Side-chain replacements in an antibody Fv modelled against lytic murein transglycosylase D

The starting design was an antibody Fv that sat with loops from both its heavy chain (HC) and light chain (LC) against membrane-bound lytic murein transglycosylase D from Enterobacteriaceae. All structures were computed, and every verdict on binding was a prediction from a modelled interface rather than a measurement.

Target sequence, possibly a single domain: MGQSLTVGAGSSAARLADNSSITYRVRKGDSLSSIAKRHGVNIKDVMRWNNGTGNLQPGDQLTLFVKNSDRPDS

Starting design: VH: QVQLQQSGPRLVRPSQTLSLTCAISGDSVSSTDVKWNWIRQSPSRGLEWLGYTWYYDKWYNDYAVSVKSRITVNPDTSRNQFTLQLNSVTPEDTALYYCARSSLRGGLAYWGQGTLVTVSS VL: QSALTQPASVSGSPGQSITISCTGTSSDVGTMDRLSWYQQHPDKAPKVLLYYANKRPSGVSSRFSGSKSGNTASLTISGLQAEDQADYHCSSVIRSNQFVFGGGTKLTVL

A model of the two together, with the target as the first chain:
Amino acid sequence: MGQSLTVGAGSSAARLADNSSITYRVRKGDSLSSIAKRHGVNIKDVMRWNNGTGNLQPGDQLTLFVKNSDRPDS
Amino acid sequence: QVQLQQSGPRLVRPSQTLSLTCAISGDSVSSTDVKWNWIRQSPSRGLEWLGYTWYYDKWYNDYAVSVKSRITVNPDTSRNQFTLQLNSVTPEDTALYYCARSSLRGGLAYWGQGTLVTVSS
Amino acid sequence: QSALTQPASVSGSPGQSITISCTGTSSDVGTMDRLSWYQQHPDKAPKVLLYYANKRPSGVSSRFSGSKSGNTASLTISGLQAEDQADYHCSSVIRSNQFVFGGGTKLTVL
Repeated sequence: MGQSLTVGAGSSAARLADNSSITYRVRKGDSLSSIAKRHGVNIKDVMRWNNGTGNLQPGDQLTLFVKNSDRPDS
Repeated sequence: QVQLQQSGPRLVRPSQTLSLTCAISGDSVSSTDVKWNWIRQSPSRGLEWLGYTWYYDKWYNDYAVSVKSRITVNPDTSRNQFTLQLNSVTPEDTALYYCARSSLRGGLAYWGQGTLVTVSS
Repeated sequence: QSALTQPASVSGSPGQSITISCTGTSSDVGTMDRLSWYQQHPDKAPKVLLYYANKRPSGVSSRFSGSKSGNTASLTISGLQAEDQADYHCSSVIRSNQFVFGGGTKLTVL
């Protein structure tokens, strides 16, 4: 790709928010903190998006609303 | 077995505060594995989540946008219960109110018996 | 308007299979992986049938199953029985940290 398009104060429609969700399957050894750090999200937000996260077990599914720039392979 | 028992008035005047209580047996309100929800149901709106309280390292709340300016949900650890306060009620707040516990591996699996609250002069 | 849309009613005869849909109506819904289904008989609190779109809690009949495709989740009831006559609700968390229910579907067993 060539040069990025950049416009001064009148910049074109920039993305105002990253809007994607993923389902993350908890792995052995995960913690809520490690999952949040790996996905670039706030730990409190992970707790808000999911019911009751105080005792995660391998195989549990978590909904994470991540930024497009932070998504693993799309 | 987890049981949720509701109490509170059934008639509230417009502009007053609606207050309901949900007493918990078989679990602790401070359990970190769950959230304690208030949900209401009316013919015009169906089931409507209002908000919850939950404990992890401290107490947190999240509220539905539609009521967030008027609602408070509080835990009471000494009595093992949680409460709903909804300020400045109108007849549109007339509904069947439920408390419910939600969990990661079961959804909203435990519900109170429901309290029909009428808001009328 | 709910972010989740359900048909207002469905009907079926005993022994048949029926399907109830729940469709996300905005990008805020995200994936349907966390969608739950609830059964509600008259004058009773809702009872969870499925969570994580297709997982049954202990004590829920295998006649109830769930699936999803794109932004639509489906509840299928096989071997329809008279006691299945009830209201059915879907629910999900959405991006804005809100929990939402669909409008509900009344199932009539003919």

Numbering runs sequentially along each chain, without an antibody scheme; binder residues carry HC or LC, and unprefixed residues belong to the target. The second HC loop lay against the helix bearing Lys44, Met47 and Arg48, with a salt bridge from framework residue HC Asp62 to Arg48. The first and third HC loops met the target loop from Asn50 to Gln57. The LC covered Trp49 and the strands bearing Thr23, Gln61 and Phe65. In each round, replacements were made in the best design so far, the parent, and judged against it.

Round 1 made LC R95Y, and predicted affinity was lower. The arginine had hydrogen bonded to the backbone and side chain of Asn19 and rested against Phe65. The variant could not be placed reliably, but a rigid ring plausibly could not reproduce those flexible polar contacts.

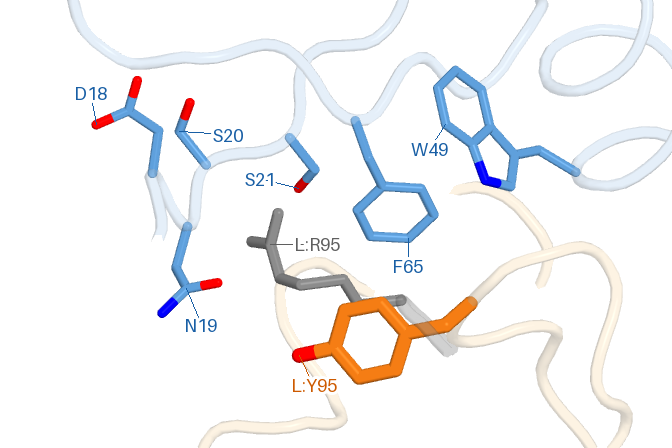
LC R95Y overlaid on the parent's pose, with the old side chain gray, the new one orange, and target residues including Asn19 and Phe65 blue. Throughout, dashed lines are the polar contacts of just the one model drawn; the discussion ignores those that don't recur across predictions.

Round 2 combined HC Y52R with HC S103Y and was predicted to bind far worse. HC Tyr52 had hydrogen bonded to the Arg48 backbone, while HC Ser103 only grazed Asn51. Positive charge near Arg48 or bulk near Asn51 could have been responsible, but no dependable pose emerged.

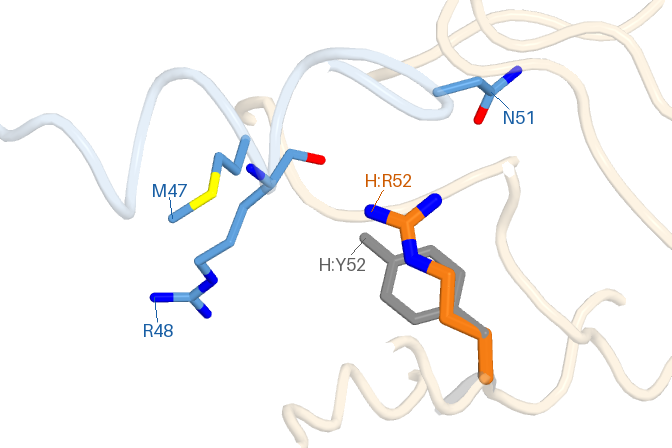
HC Y52R overlaid on the parent's pose beside target Met47, Arg48 and Asn51.

LC R95P, in round 3, was expected to give a weaker binder. Its placement was uncertain, but proline cannot donate the hydrogen bonds that arginine had offered Asn19, and it may also have constrained the loop.

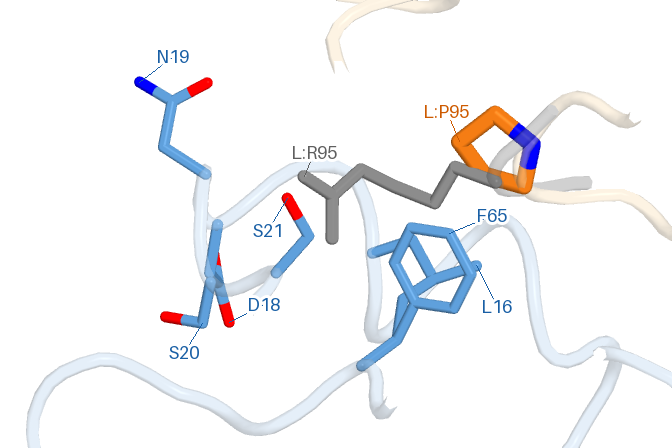
LC R95P near target Asn19, Ser21 and Phe65.

With HC R105K in round 4, the design was predicted to bind more weakly. The arginine had lain against Gln57 and formed a salt bridge with Asp60. Lysine kept the charge, suggesting that arginine's reach or flat guanidinium group mattered, although the new geometry was unresolved.

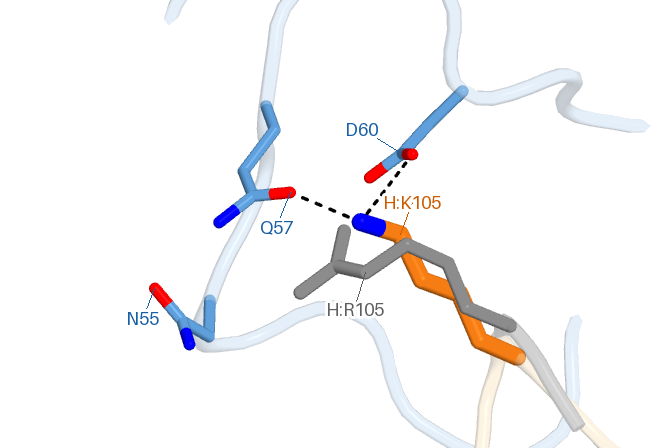
HC R105K with target Asn55, Gln57 and Asp60.

Round 5 paired HC K35E with HC Y56E, and predicted affinity was much lower. HC Lys35 had hydrogen bonded to the backbones of Met47, Arg48 and Asn50, and HC Tyr56 had covered Leu32, Met47 and Gly54. Glutamate would be expected to suit neither carbonyl oxygens nor a nonpolar patch, but the variant had no reliable pose and the effects were not separated.

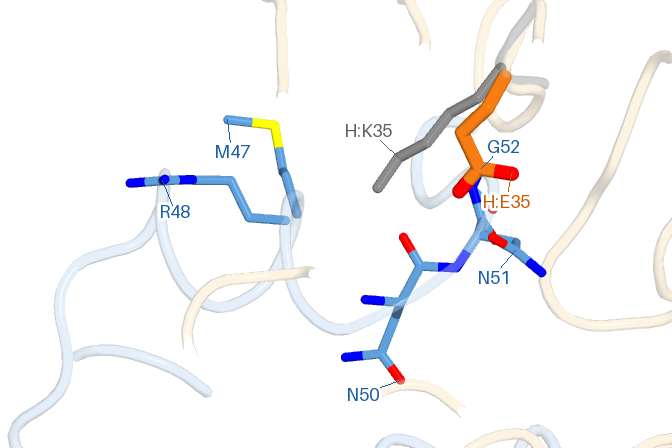
HC K35E superposed on the parent's pose near target Met47, Arg48 and Asn50.

In round 6, LC R34M was predicted to be very harmful. The arginine had hydrogen bonded to Asn50. Methionine is long but lacks both charge and hydrogen-bond donors, so the site probably needed polarity; where it settled was unclear.

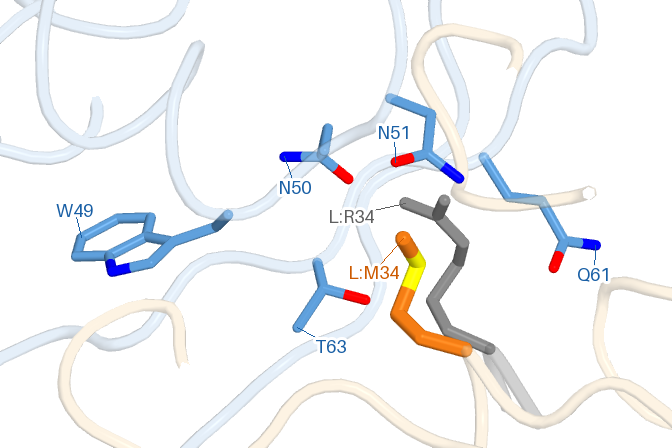
LC R34M overlaid on the parent's pose among target Trp49, Asn50, Asn51 and Thr63.

Round 7 introduced HC Y56R, which was predicted to bind worse. No trustworthy pose was obtained, but a flexible, charged side chain was presumably a poor substitute for an aromatic ring lying over Leu32 and Met47.

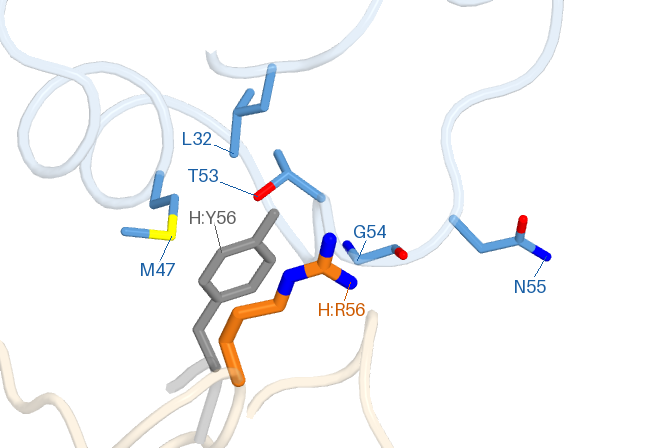
HC Y56R superposed on the parent's pose beside target Leu32, Met47 and Gly54.

HC G107P and LC T31I, together in round 8, were expected to make a much weaker binder. HC Gly107 had only brushed Asn51, and the backbone of LC Thr31 had hydrogen bonded to Ser21. Either replacement might have distorted its loop, but these contacts did not explain so large a loss, and the variant's position was uncertain.

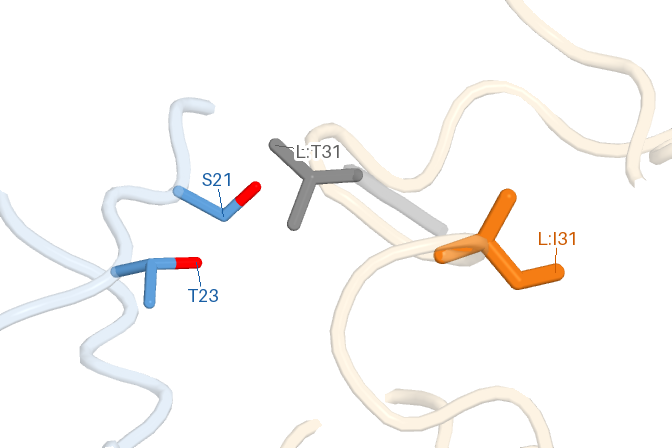
LC T31I overlaid on the parent's pose next to target Ser21 and Thr23.

Round 9 made HC R105F and LC R34Q, and the pair was predicted to bind far more weakly. Phenylalanine could not keep the salt bridge to Asp60, and glutamine may have been too short to reach Asn50. The complex was not modelled confidently, but the result agreed with the earlier single replacements of these arginines.

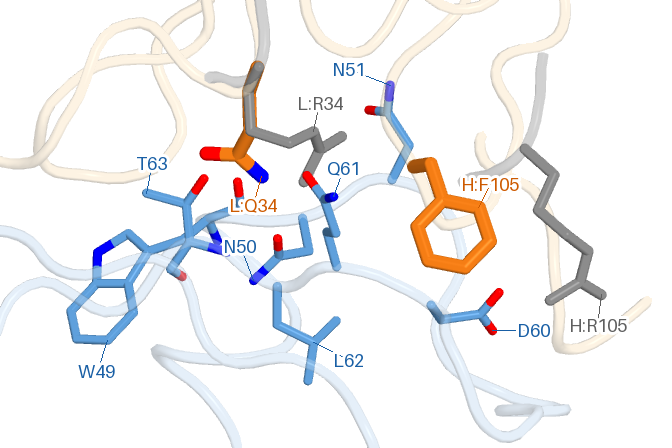
HC R105F and LC R34Q overlaid on the parent's pose near target Asn50, Asp60 and Thr63.

Round 10 made LC N97Y, and predicted affinity was higher. The asparagine had touched Arg48 and hydrogen bonded to Trp49. Tyrosine lay against Asp45, Arg48 and Trp49 and hydrogen bonded to Asp45, so broader coverage of the helix was a likely reason. Elsewhere, HC Leu104 gained contact with Asn50, and the LC Arg95 backbone bonded to Trp49. This variant replaced the starting design as the parent.

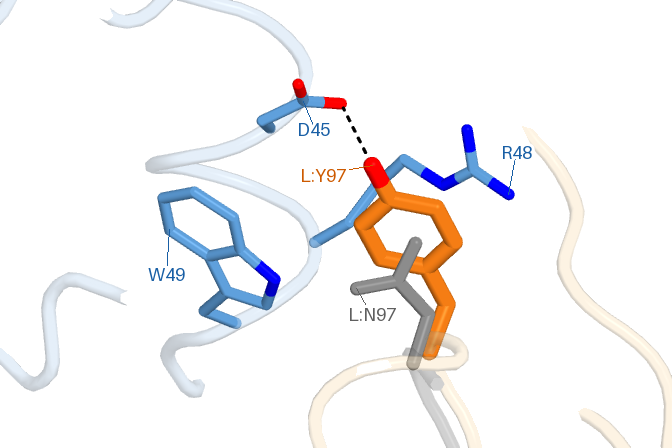
LC N97Y with target Asp45, Arg48 and Trp49.

In round 11, HC D33N with LC Y97N was predicted to bind worse. HC residue 33 only skimmed the loop around Gly54 in either form. The LC reversion restored the hydrogen bond to Trp49 but gave up tyrosine's wider contacts, a plausible cause, though the HC replacement may have contributed.

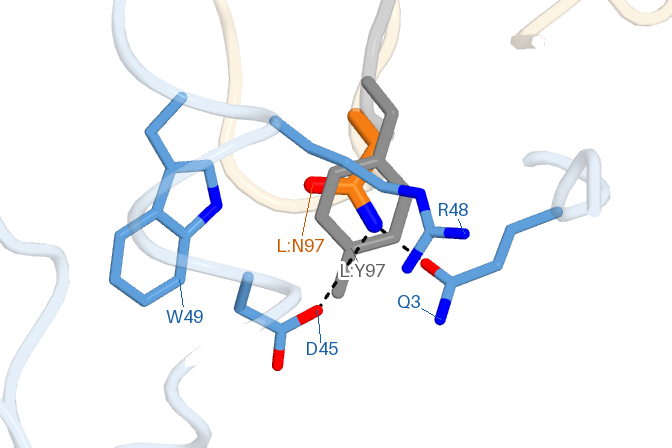
LC Y97N near target Asp45, Arg48 and Trp49.

HC D57S, alone in round 12, was predicted to bind much more weakly. The aspartate had made no persistent contact with the target and the variant could not be positioned reliably, so the contacts offered no explanation.

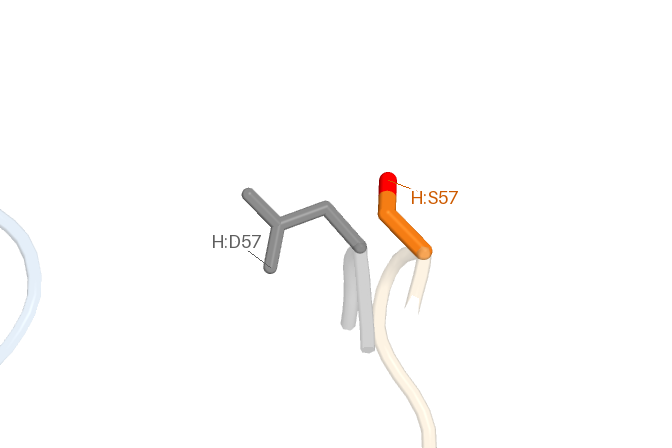
HC D57S overlaid on the parent's pose, with no target residue close enough to draw.

Round 13 combined HC K35A with HC D57S and was predicted to bind more tightly. Alanine gave up lysine's hydrogen bonds to the Met47 and Asn50 backbones and scarcely reached Asn51, while HC Ser57 made no lasting contact. However, HC Thr32 and HC Asp33 gained hydrogen bonds to Asn55, and the latter also to the Gly54 backbone. Losses included HC Leu104 against Leu62 and the bond from LC Tyr97 to Asp45.

Because HC D57S alone had fared badly on the same parent, HC K35A made the difference in this pairing, perhaps by letting its loop settle against the target. Whether it would help alone was untested. Both replacements were carried into the new parent.

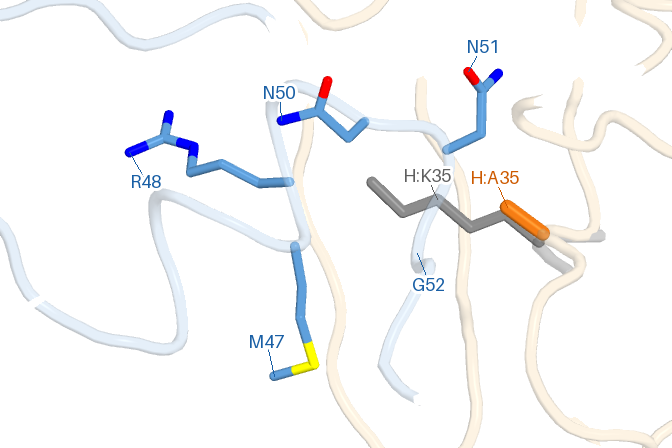
HC K35A beside target Met47, Asn50 and Asn51.

With HC A35S and LC Y52V in round 14, predicted affinity was far lower. Serine, like alanine, hardly met Asn51. Valine still touched Gln61 but lost tyrosine's hydrogen bond to its backbone, and the aromatic residues of the second HC loop lost some helix contacts. These losses may have outweighed new bonds to Asn51 and Asp45, though neither replacement was isolated.

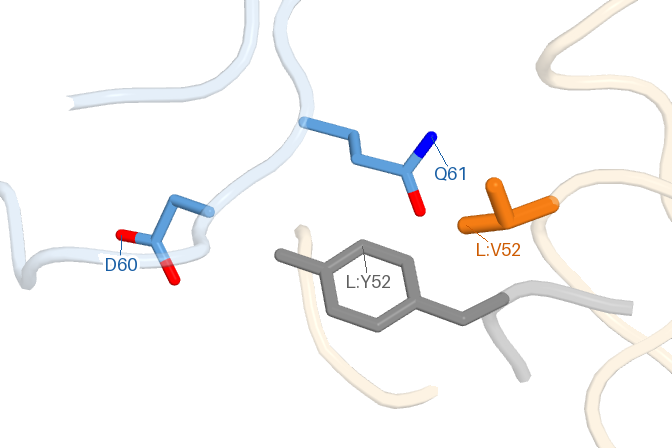
LC Y52V with target Asp60 and Gln61.

Round 15 brought HC V34H and LC D33Y, a combination predicted to be very harmful. HC Val34 had made only glancing contact with Asn51, whereas LC Asp33 had sat against Thr23 and hydrogen bonded to it. Either larger side chain might have caused crowding, but there was no dependable pose to show it.

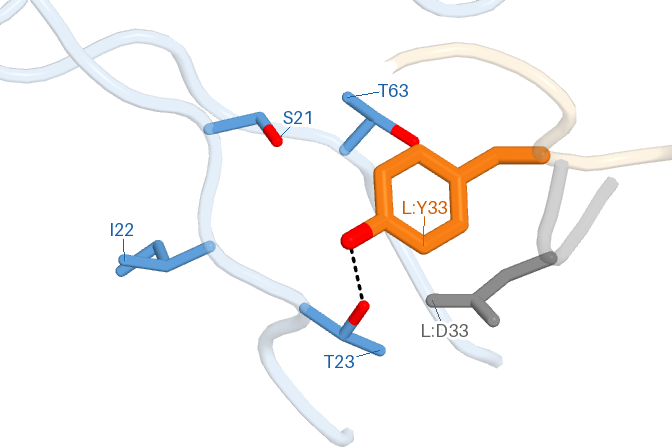
LC D33Y near target Ser21, Thr23 and Thr63.

HC D33T and LC R95V, in round 16, were expected to give a far weaker binder. Threonine stayed against Asn55 without aspartate's hydrogen bonds to Gly54 and Asn55, and valine kept Phe65 but lost Asn19. The pose also shifted. Packing alone seemed insufficient, although the loss could not be divided between the sites.

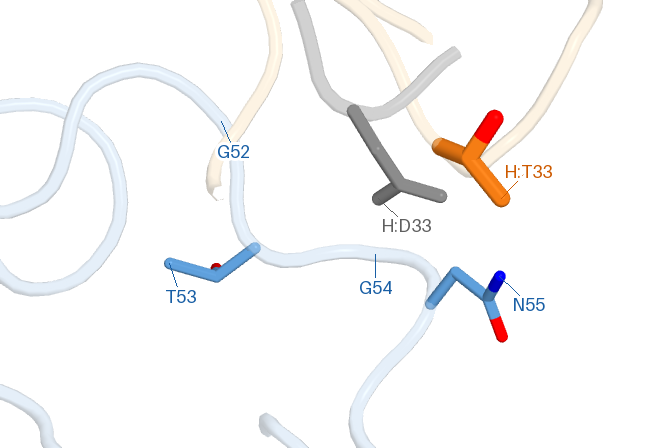
HC D33T beside the target loop from Gly52 to Asn55.

In round 17, HC W54N was predicted to bind worse. Tryptophan had spanned Lys44, Met47, Arg48 and Gly52, whereas asparagine only hydrogen bonded to the Gly52 backbone. HC Asp33 also lost its bonds to Gly54 and Asn55. New contacts nearby, including HC Tyr60 against Ile43, apparently did not make up for the broad ring.

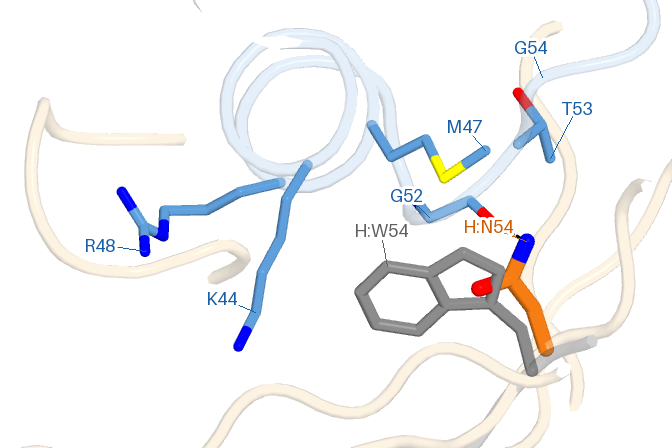
HC W54N with target Lys44, Met47, Arg48 and Gly52.

Round 18 joined HC D33L to HC L104I, and predicted affinity was much lower. HC Leu33 reached Leu32, Met47 and Gly54 and made backbone hydrogen bonds with Thr53 and Gly54, but left Asn55. HC Ile104 kept Asn50 and Thr53, exchanged Asp60 for Leu62 and added a backbone bond to Gly52. Losing the Asn55 bonds and some neighbouring aromatic packing may have outweighed these gains, but neither replacement was tested alone.

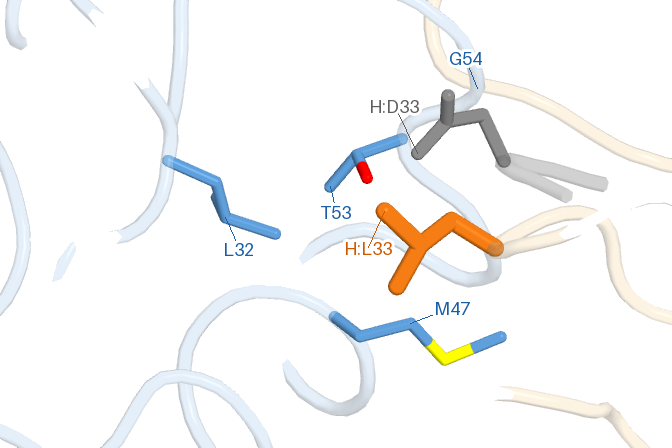
HC D33L, with the parent overlaid on the new pose, near target Leu32, Met47, Thr53 and Gly54.

The best design was that of round 13, carrying HC K35A, HC D57S and LC N97Y. It was predicted to bind far better than the start, with moderate confidence in its modelled interface.

Final design: VH: QVQLQQSGPRLVRPSQTLSLTCAISGDSVSSTDVAWNWIRQSPSRGLEWLGYTWYYSKWYNDYAVSVKSRITVNPDTSRNQFTLQLNSVTPEDTALYYCARSSLRGGLAYWGQGTLVTVSS VL: QSALTQPASVSGSPGQSITISCTGTSSDVGTMDRLSWYQQHPDKAPKVLLYYANKRPSGVSSRFSGSKSGNTASLTISGLQAEDQADYHCSSVIRSYQFVFGGGTKLTVL

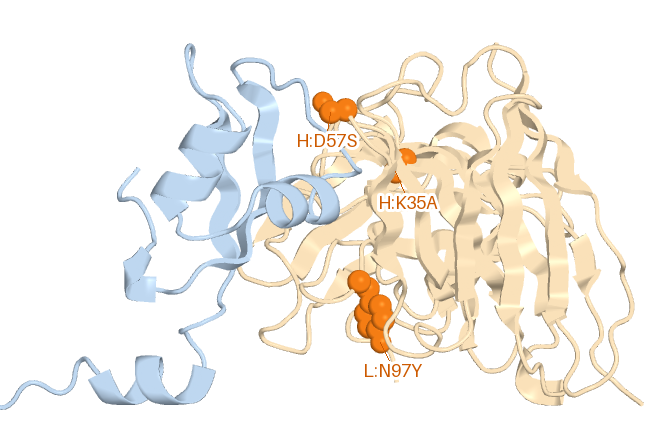
The final complex, with the target pale blue, the binder pale orange and side chains that differ from the start as orange spheres.

Overall, the predictions favored aromatic cover over the target helix and adjoining Leu32, supplied by HC Tyr52, HC Trp54, HC Tyr56 and HC Tyr60, with HC Asp62 pairing with Arg48. They also favored LC Tyr97, although it was not among the main contacts of the final model. Around this surface they preferred arginines: HC Arg105 for Asp60, LC Arg34 for Asn50 and its neighbours, and LC Arg95 for Asn19 and Phe65. Paired replacements gave less direct support for HC Asp33 facing Asn55, LC Asp33 facing Thr23 and LC Tyr52 facing Gln61, and for a small alanine at HC position 35 alongside HC Ser57. The predictions argued against replacing those arginines, even with lysine at HC position 105, placing charge over Leu32 and Met47, shrinking HC Trp54, or making HC D57S while HC Lys35 remained.